# Designing an antibody Fv against a PqqD family protein

The target is a PqqD family protein from Bacillota, with residues written without a prefix: MKVKKDFVARKVGDSDIVVATGKAVKHFNGYITLNETGRFLWDLLGRDVAETELVDKMLEEYDVERETAERDVKNFLNVLAENGILEK

The starting Fv, and first template, has heavy (H:) and light (L:) chains, each numbered sequentially: VH: EVQLLESGGGLVQPGGSLRLSCAASGFTISNNGMSWVRQAPGKGLEWVSAIDAATGSTYYADSVKGRFTISRDNSKNTLYLQMNSLRAEDTAVYYCAKVLQGIWYWGQGTLVTVSS VL: DIQMTQSPSSLSASVGDRVTITCRASQSIDDYLNWYQQKPGKAPKLLIYAADSLQSGVPSRFSGSGSGTDFTLTISSLQPEDFATYYCQQTFFPIPVTFGQGTKVEIK

The two are predicted to dock like this:
């Protein structure tokens, strides 16, 4: 799975926000901001990656338990999927 | 089908507190941006608060900052607005809204009256 | 914050008239602008999103135009059911969302 190329993270002040850039995607404002871990996962989703790889990368980068990383990755992917941002 | 049902409105004295609920169906509330908008009787629409989908970051209009708190309970698929230190100017119909790709889906509203 | 100024505040028109309502933003909001219709005792109903996109189920007599700071809602042939108040809304997140003050349309 990866982020569709029609979506980018754009820095606005201290926050990264998800915006649509393509003509085939309606102009998007879904109240989606990225914190540090959200931006980390977003960058990894620039290429096709498995959910398990995302969890493993979280565990390498951050001092978190596996259960927490699994929950956070799943929740993040669900947000992206429901908002039509993911490619399968 | 997206449905939003506000509840918890009523009559409250100035300085009092009230918690509004917005029960959501047809979508997962924690995966979406959500907002509260109010309308005083005979007046226009005023944005109150929002919670973003990914981080759960919260945003408030200056008129309510420090007095109102937006939150959600994912297990109940419900959005809340905790309103403290209520003032007469907070009297309004309060609408909950889901935001998807620039489109806002509105509930039917719940009336809050702040009066002695 | 972004101020939204609607014009006119009210108008009266006859069935069949072409009606235009304008909305001006205090700074560029690209096309992040919605138009709503609201009847007494009802929630706002979305007519137009992204400045010019017609919401599903909305009659084609409604149209939107503009980008940047100047936006227009047009009703090409006013119908009796179009008696309502109309609001513009900027959605230029993360800047606080703001609405125009509204335009009341009365049918002669």
């Amino acid at each position: 799975m990866k982020v569709k190329k029609d979506f980018v993270a754009r820095k606005v002040g201290d926050s990264d926000i998800v915006v649509a850039t393509g003509k085939a995607v309606k102009h998007f404002n879904g109240y989606i901001t990225l914190n540090e871990t959200g931006r980390f996962l977003w960058d990894l989703l620039g290429r096709d990656v498995a959910e398990t790889e995302l969890v493993d990368k979280m565990l390498e980068e951050y001092d978190v338990e596996r259960e927490t990383a699994e929950r956070d990755v799943k929740n993040f992917l669900n947000v992206l999927a429901e908002n039509g941002i993911l490619e399968k | 089908e997206v449905q939003l049902l506000e509840s918890g409105g009523g009559l409250v004295q100035p300085g009092g507190s009230l918690r509004l609920s917005c029960a959501a169906s047809g979508f997962t509330i924690s995966n979406n941006g959500m907002s509260w908008v109010r309308q005083a009787p005979g007046k226009g629409l005023e944005w109150v608060s929002a919670i973003d989908a990914a981080t759960g970051s919260t945003y408030y209009a200056d008129s309510v900052k420090g007095r109102f708190t937006i939150s959600r309970d994912n297990s109940k698929n419900t959005l809340y607005l905790q309103m403290n230190s209520l003032r007469a100017e907070d009297t309004a119909v309060y609408y909950c809204a889901k935001v998807l790709q620039g489109i806002w889906y509105w509930g039917q509203g719940t009336l809050v009256t702040v009066s002695s | 914050d972004i101020q939204m100024t609607q014009s006119p505040s009210s108008l009266s028109a006859s069935v069949g008239d072409r009606v235009t309502i304008t909305c001006r933003a205090s700074q560029s909001i690209d096309d992040y602008l919605n138009w709503y219709q609201q009847k007494p005792g009802k929630a706002p109903k979305l007519l137009i999103y992204a400045a010019d996109s017609l919401q599903s189920g909305v009659p084609s007599r409604f149209s939107g135009s503009g980008s940047g700071t100047d936006f227009t809602l047009t009703i090409s042939s006013l119908q009796p059911e179009d008696f309502a108040t109309y609001y513009c809304q900027q959605t230029f997140f993360p800047i606080p969302v703001t609405f125009g003050q509204g335009t009341k349309v009365e049918i002669k």

Nothing here is measured experimentally: all structures and binding effects are computational predictions.

## Mutant 1

What happens with L:Y32→L, L:F92→L and L:F93→V? L:Y32 in CDR-L1 rests against H27 and N29. In CDR-L3, L:F92 grazes N29, while L:F93 lies against I17, N29, Y31 and T33.

The mutant scores far below the template and has no reliable pose. Replacing three rings with smaller aliphatic groups may remove too much packing surface at once.

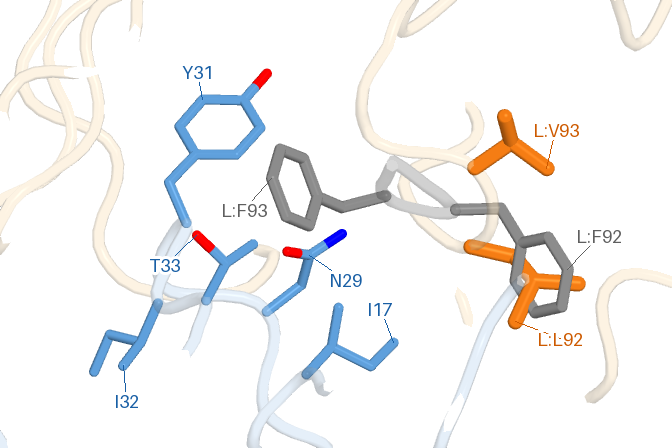
L:F93→V and L:F92→L are laid onto the template's pose near I17, N29, Y31 and T33, with old side chains gray, new ones orange and target residues blue. The close-ups each come from a single predicted structure, whose polar contacts are dashed; the discussion ignores those that don't recur across predictions.

## Mutant 2

How do H:N31→K, H:A50→G and H:V99→I fare together? H:N31 in CDR-H1 touches N78 and hydrogen-bonds to E82 and, through backbone, N83. H:A50 (CDR-H2) and H:V99 (CDR-H3) both contact Y31.

Predicted binding is far worse, and the placement becomes uncertain. Lysine might complement E82, but reshaping the surface around Y31 could outweigh that; the effects cannot be separated.

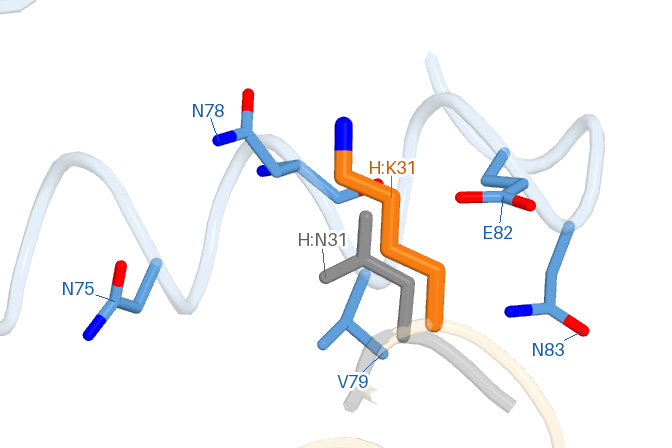
H:N31→K is overlaid on the template's pose near N78, E82 and N83.

## Mutant 3

What does L:D31→N do? This CDR-L1 aspartate leans on H27 and hydrogen-bonds to it.

The mutant underperforms in silico, with no dependable pose. Asparagine keeps the shape but loses the charge, suggesting that a carboxylate helps while this position faces H27.

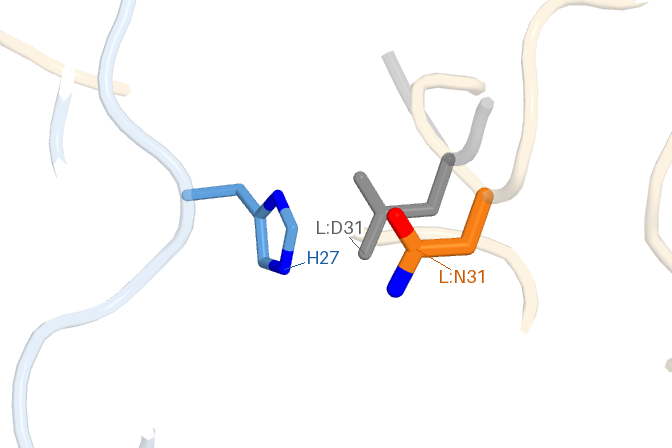
L:D31→N is overlaid on the template's pose beside H27.

## Mutant 4

Does L:F92→M matter, when the phenylalanine only brushes N29?

The change is predicted to boost binding, and this mutant becomes the template. Methionine also just brushes N29, but H:S35 now touches and hydrogen-bonds to Y31, and H:V99 reaches G30, while L:F93 stops packing against N29. The benefit seems indirect: a flexible side chain may let the neighboring loops settle differently.

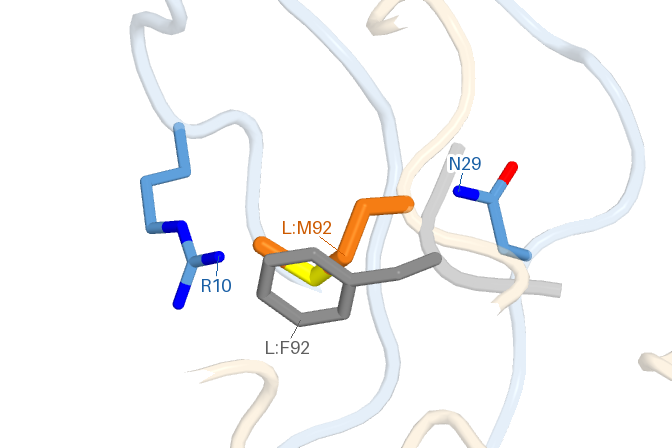
L:F92→M is shown with R10 and N29.

## Mutant 5

What follows from H:D52→H? The CDR-H2 aspartate sits against T33 and hydrogen-bonds to both its backbone and its side chain.

This mutant scores far below the template and cannot be placed with confidence. A compact carboxylate suits the backbone NH and hydroxyl of threonine, and the bulkier imidazole probably cannot reproduce that geometry.

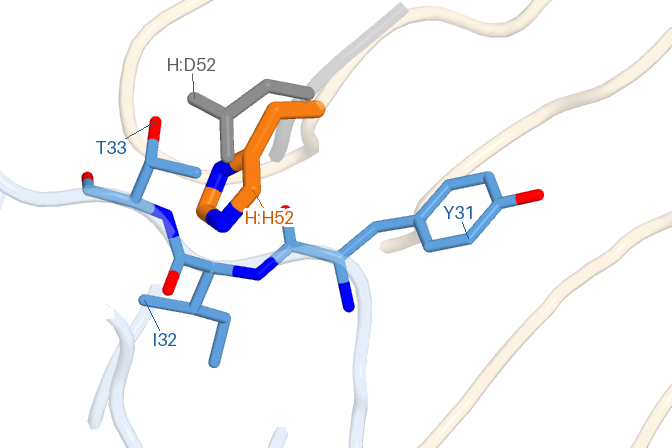
H:D52→H is overlaid on the template's pose near Y31, I32 and T33.

## Mutant 6

What is the effect of H:T55→S in CDR-H2, where threonine hydrogen-bonds to T33 and touches N35?

The two designs score about the same, so the template stays. Serine keeps both interactions and adds a backbone-to-backbone hydrogen bond with T33. H:L100 reaches E82 and H:Q101 packs against N83, but the H:N31–N83 and H:S35–Y31 hydrogen bonds disappear. The threonine methyl appears dispensable.

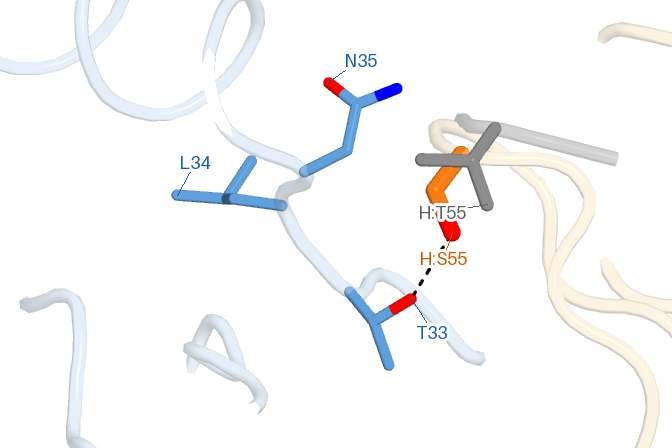
H:T55→S is shown with T33, L34 and N35.

## Mutant 7

Where does combining H:D52→H, L:D31→S and L:F93→P lead? H:D52 bonds to T33, and L:D31 now only skims K26 and H27. L:F93 lies against Y31 and makes a backbone hydrogen bond with N29.

The combination is predicted to bind far worse and yields no trustworthy pose. The histidine alone has a similar effect in mutant 5, so little can be inferred about the serine or proline.

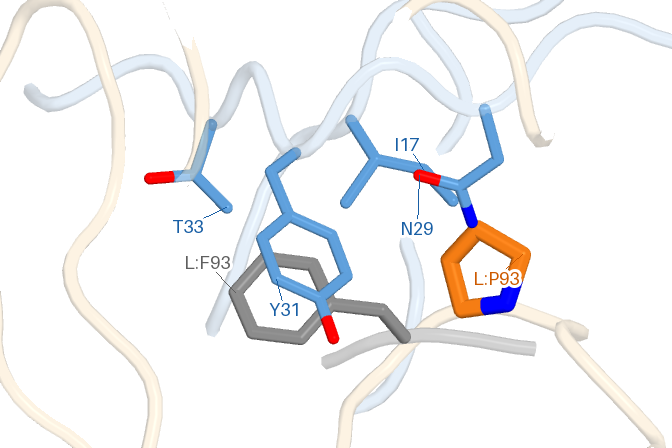
L:F93→P is overlaid on the template's pose near I17, N29, Y31 and T33.

## Mutant 8

What about H:F27→L, H:T28→R and L:F93→D? Both CDR-H1 residues lie at the fringe of E82, while L:F93 contacts Y31 and bonds through backbone to N29.

The mutant scores below the template, and its pose is unresolved. A carboxylate may sit poorly against the ring of Y31, or losing H:F27 may unsettle CDR-H1.

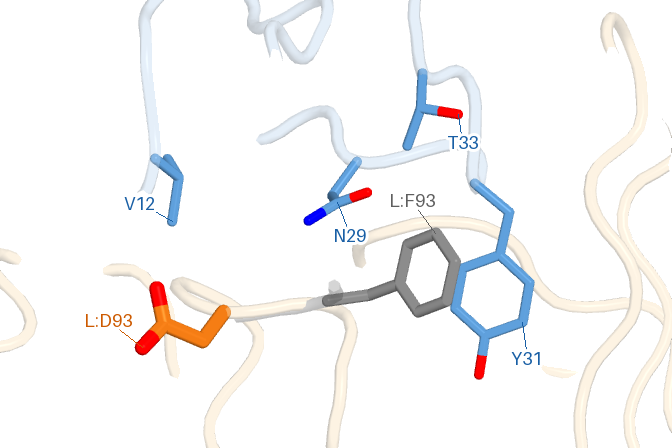
L:F93→D is overlaid on the template's pose near V12, N29, Y31 and T33.

## Mutant 9

What comes of H:G33→S, at a CDR-H1 position in slight contact with G30 and Y31?

The change is predicted to diminish binding. Serine touches Y31 and hydrogen-bonds to its backbone, and H:A53 reaches V79. However, H:A53 loses its own backbone bond with Y31, and H:S35 loses its hold on that residue. The added side chain apparently displaces better interactions than it makes.

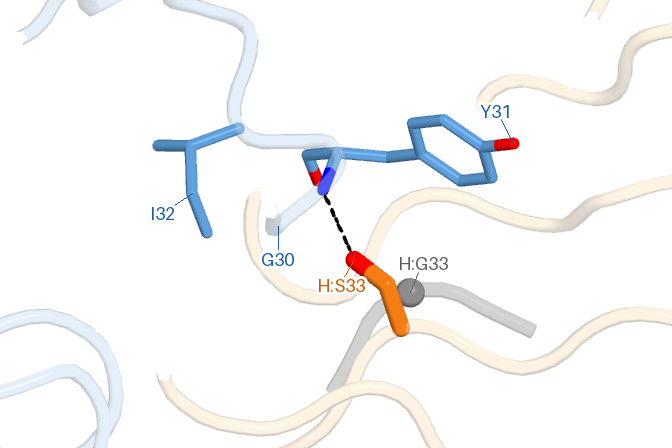
H:G33→S is shown with G30, Y31 and I32.

## Mutant 10

How does the Fv respond to L:A50→Y, L:D52→G and L:F93→M? In CDR-L2, L:A50 grazes K26 and H27, and L:D52 forms a salt bridge with K26. L:F93 still engages N29 and Y31.

It underperforms by a wide margin in silico, with no convincing placement. Glycine cannot pair with the charge of K26, and tyrosine may crowd H27, though neither is tested alone.

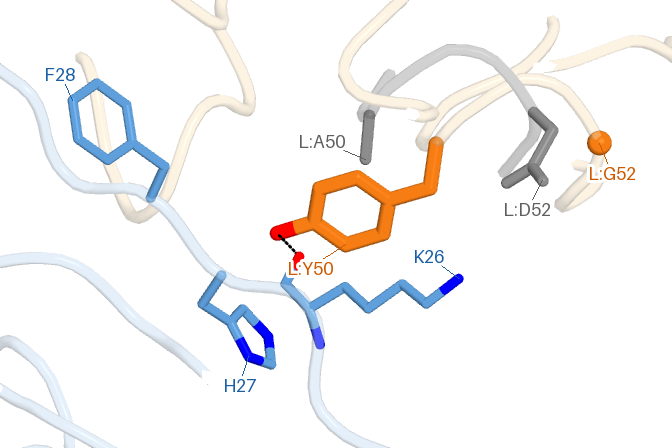
L:A50→Y and L:D52→G are shown with K26, H27 and F28.

## Mutant 11

What does H:A53→V do at a CDR-H2 position whose backbone hydrogen-bonds to the backbone of Y31?

Binding is predicted to be far worse, and no reliable pose emerges. Backbone pairing requires a close approach, which the branched valine probably obstructs.

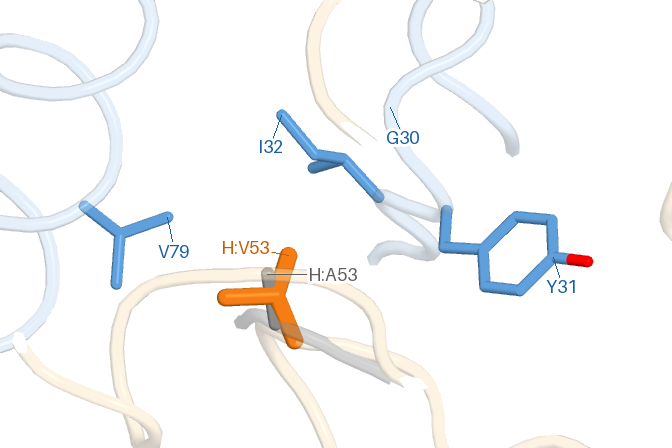
H:A53→V is shown with G30, Y31, I32 and V79.

## Mutant 12

How do H:V99→I, L:D31→S and L:M92→F compare with the template? H:V99 rests on G30 and Y31, L:D31 skims K26 and H27, and L:M92 brushes N29.

They score far below it, leaving the pose in doubt. Restoring phenylalanine undoes the gain of mutant 4, and isoleucine, also present in mutant 2, may be too large beside Y31. Each change's share is unknown.

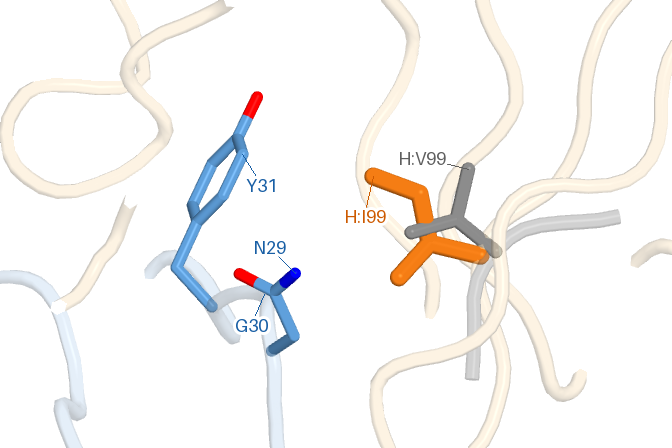
H:V99→I is shown with N29, G30 and Y31.

## Mutant 13

What results from H:N31→F, H:T55→S and L:F93→P? H:N31 contacts N78 and bonds to E82 and N83, H:T55 engages T33 and N35, and L:F93 engages N29 and Y31.

This mutant outperforms the template in silico and replaces it. H:F31 trades hydrogen bonds for packing along N75, N78, V79 and E82. H:S55 pairs backbones with T33, L:P93 rests on N29, and H:D52 gains a bond to the I32 backbone. H:L100 and H:Q101 add packing on E82 and N83, while H:S35 releases Y31 and H:V99 releases G30.

A ring covering the helix around V79 is a plausible source of the gain. Serine alone is neutral in mutant 6, but the proline could also contribute.

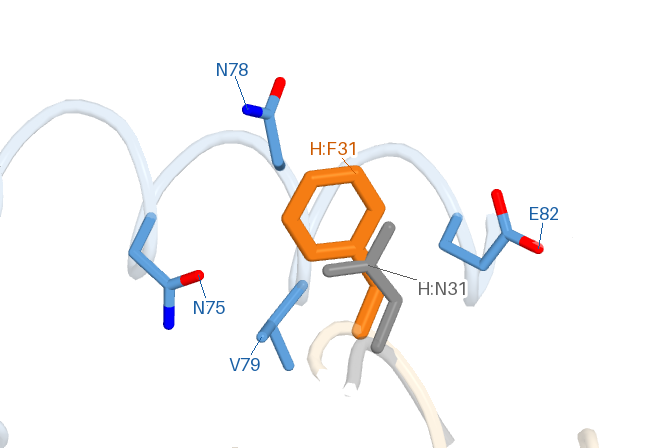
H:N31→F is shown with N75, N78, V79 and E82.

## Mutant 14

What do H:D52→H, L:D31→S and L:D52→S do here? H:D52 hydrogen-bonds to I32 and T33, L:D31 again bonds to H27, and L:D52 has no lasting target contact.

The changes are predicted to diminish binding sharply, and the pose is undetermined. As in mutants 5 and 7, histidine beside T33 is the likeliest cause, although removing two light-chain charges may add to it.

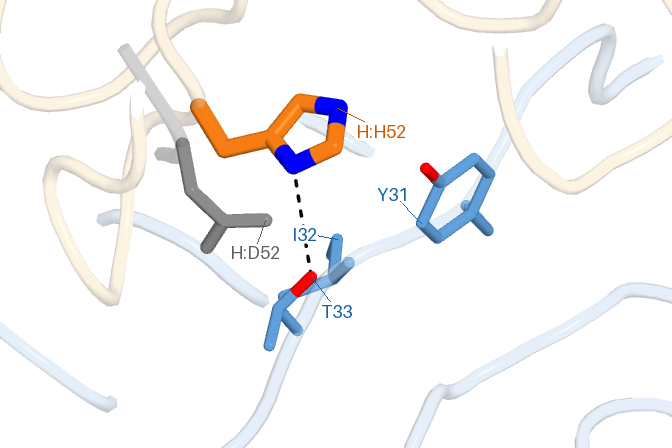
H:D52→H is shown with Y31, I32 and T33.

## Mutant 15

What is the outcome of H:F31→Y, H:S55→H and L:S53→Q? H:F31 covers N75, N78, V79 and E82, H:S55 bonds to T33, and L:S53 in CDR-L2 bonds to K26.

The mutant is predicted to bind worse. Tyrosine hydrogen-bonds to N78 but leaves N75, histidine bonds to N35 instead of T33, and glutamine only grazes K26. H:D52 also loses I32. The new polar contacts seemingly fail to compensate for the loosened grip on the T33 strand and K26.

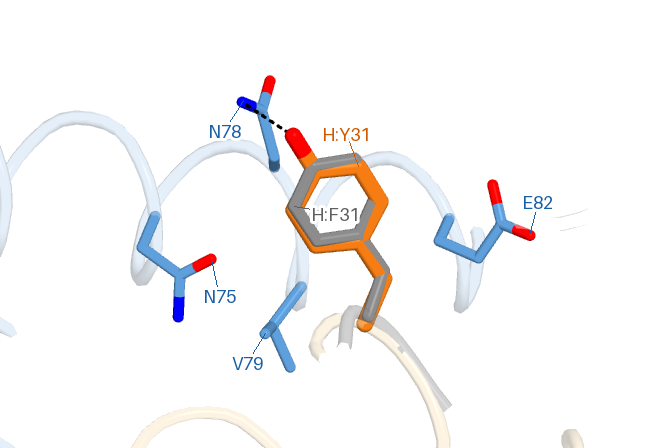
H:F31→Y is shown with N75, N78, V79 and E82.

## Mutant 16

How do H:S57→T, L:D31→V and L:P93→A turn out? H:S57 in CDR-H2 brushes T33, L:D31 bonds to H27, and L:P93 rests on N29.

The mutant scores far below the template. H:T57 and L:A93 make no persistent contact, and L:V31 merely skims K26. H:F31 gains a backbone bond with N83, but the H:G102–N29 backbone bond, the H:D52–I32 bond and the H:L100–E82 contact vanish. Valine's side chain cannot hydrogen-bond and alanine lacks proline's rigidity, so together they may weaken the hold on H27 and N29.

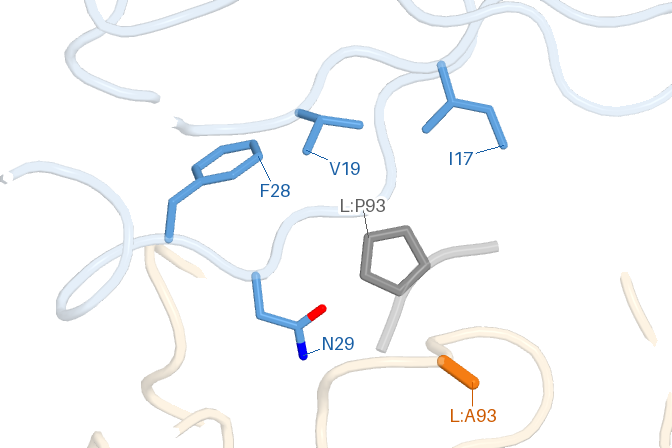
L:P93→A is shown with I17, V19, F28 and N29.

## Mutant 17

What happens with L:D30→G, L:D31→S and L:I95→R? In CDR-L1, L:D30 grazes H27 and L:D31 hydrogen-bonds to it. L:I95 in CDR-L3 lies against Y31.

The mutant is predicted to bind better and becomes the template. Its pose shifts: L:G30 has no steady contact, L:S31 makes a backbone hydrogen bond with N29, and L:R95 only brushes Y31 and T33. H:A53 reaches V79, H:A54 reaches F76, and H:Q101 pairs backbones with N29, while H:A50 leaves Y31 and H:D52 leaves I32.

The gain probably comes from this repositioning, which would also explain why L:D31 is now replaceable. The contacts do not reveal which change drives it.

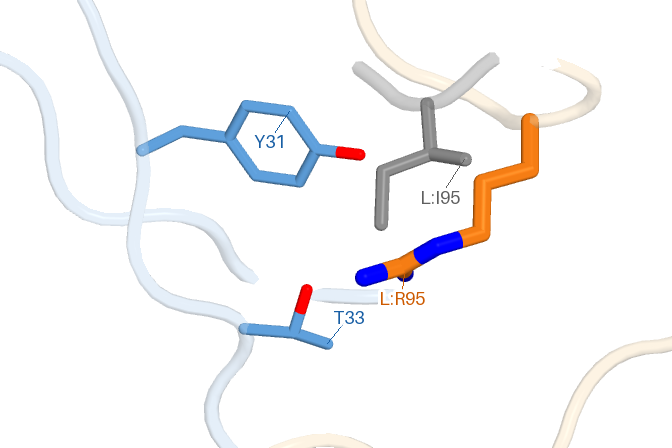
L:I95→R is shown with Y31 and T33.

## What the target wants

Mutant 17 is the best design overall, scoring far above the starting Fv with a confidently predicted interface. It carries H:N31→F, H:T55→S, L:D30→G, L:D31→S, L:F92→M, L:F93→P and L:I95→R.

Its sequence is: VH: EVQLLESGGGLVQPGGSLRLSCAASGFTISFNGMSWVRQAPGKGLEWVSAIDAASGSTYYADSVKGRFTISRDNSKNTLYLQMNSLRAEDTAVYYCAKVLQGIWYWGQGTLVTVSS VL: DIQMTQSPSSLSASVGDRVTITCRASQSIGSYLNWYQQKPGKAPKLLIYAADSLQSGVPSRFSGSGSGTDFTLTISSLQPEDFATYYCQQTMPPRPVTFGQGTKVEIK

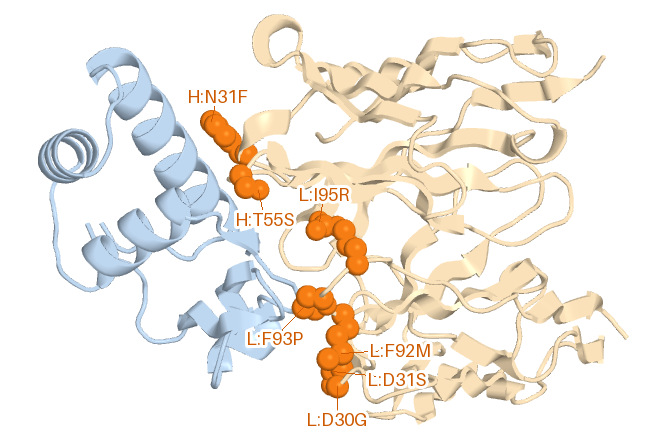
The whole final complex shows the target in pale blue, the Fv in pale orange and side chains that differ from the start as orange spheres.

Along the helical face from N75 to N83, the predictions favor nonpolar packing flanked by polar groups. H:F31 covers N75, N78 and E82, small alanines at H:53 and H:54 fit against V79 and F76, and H:L100 meets E82 and N83. H:S30 and H:N32 hydrogen-bond to N75 and E82.

At the F28–Y31 loop, they favor backbone hydrogen bonds to N29, supplied by H:Q101 and L:S31, with H:Q101 also touching F28 and bonding to N83. L:Y32 and L:A50 pack against this loop, and L:P93 meets I17 and Y31. Methionine is preferred over phenylalanine at L:92. At the edges, acidic L:D52 complements K26, and a small hydroxyl side chain at H:55 suits the region around T33 and N35.

The predictions argue against added bulk near the Y31–T33 backbone, notably H:G33→S, H:D52→H and H:A53→V, and against neutralizing L:D31 while it still faces H27. These warnings come from poses before the shift, and most residues in the best design are never tested singly, so the supported choice is to keep their combination together.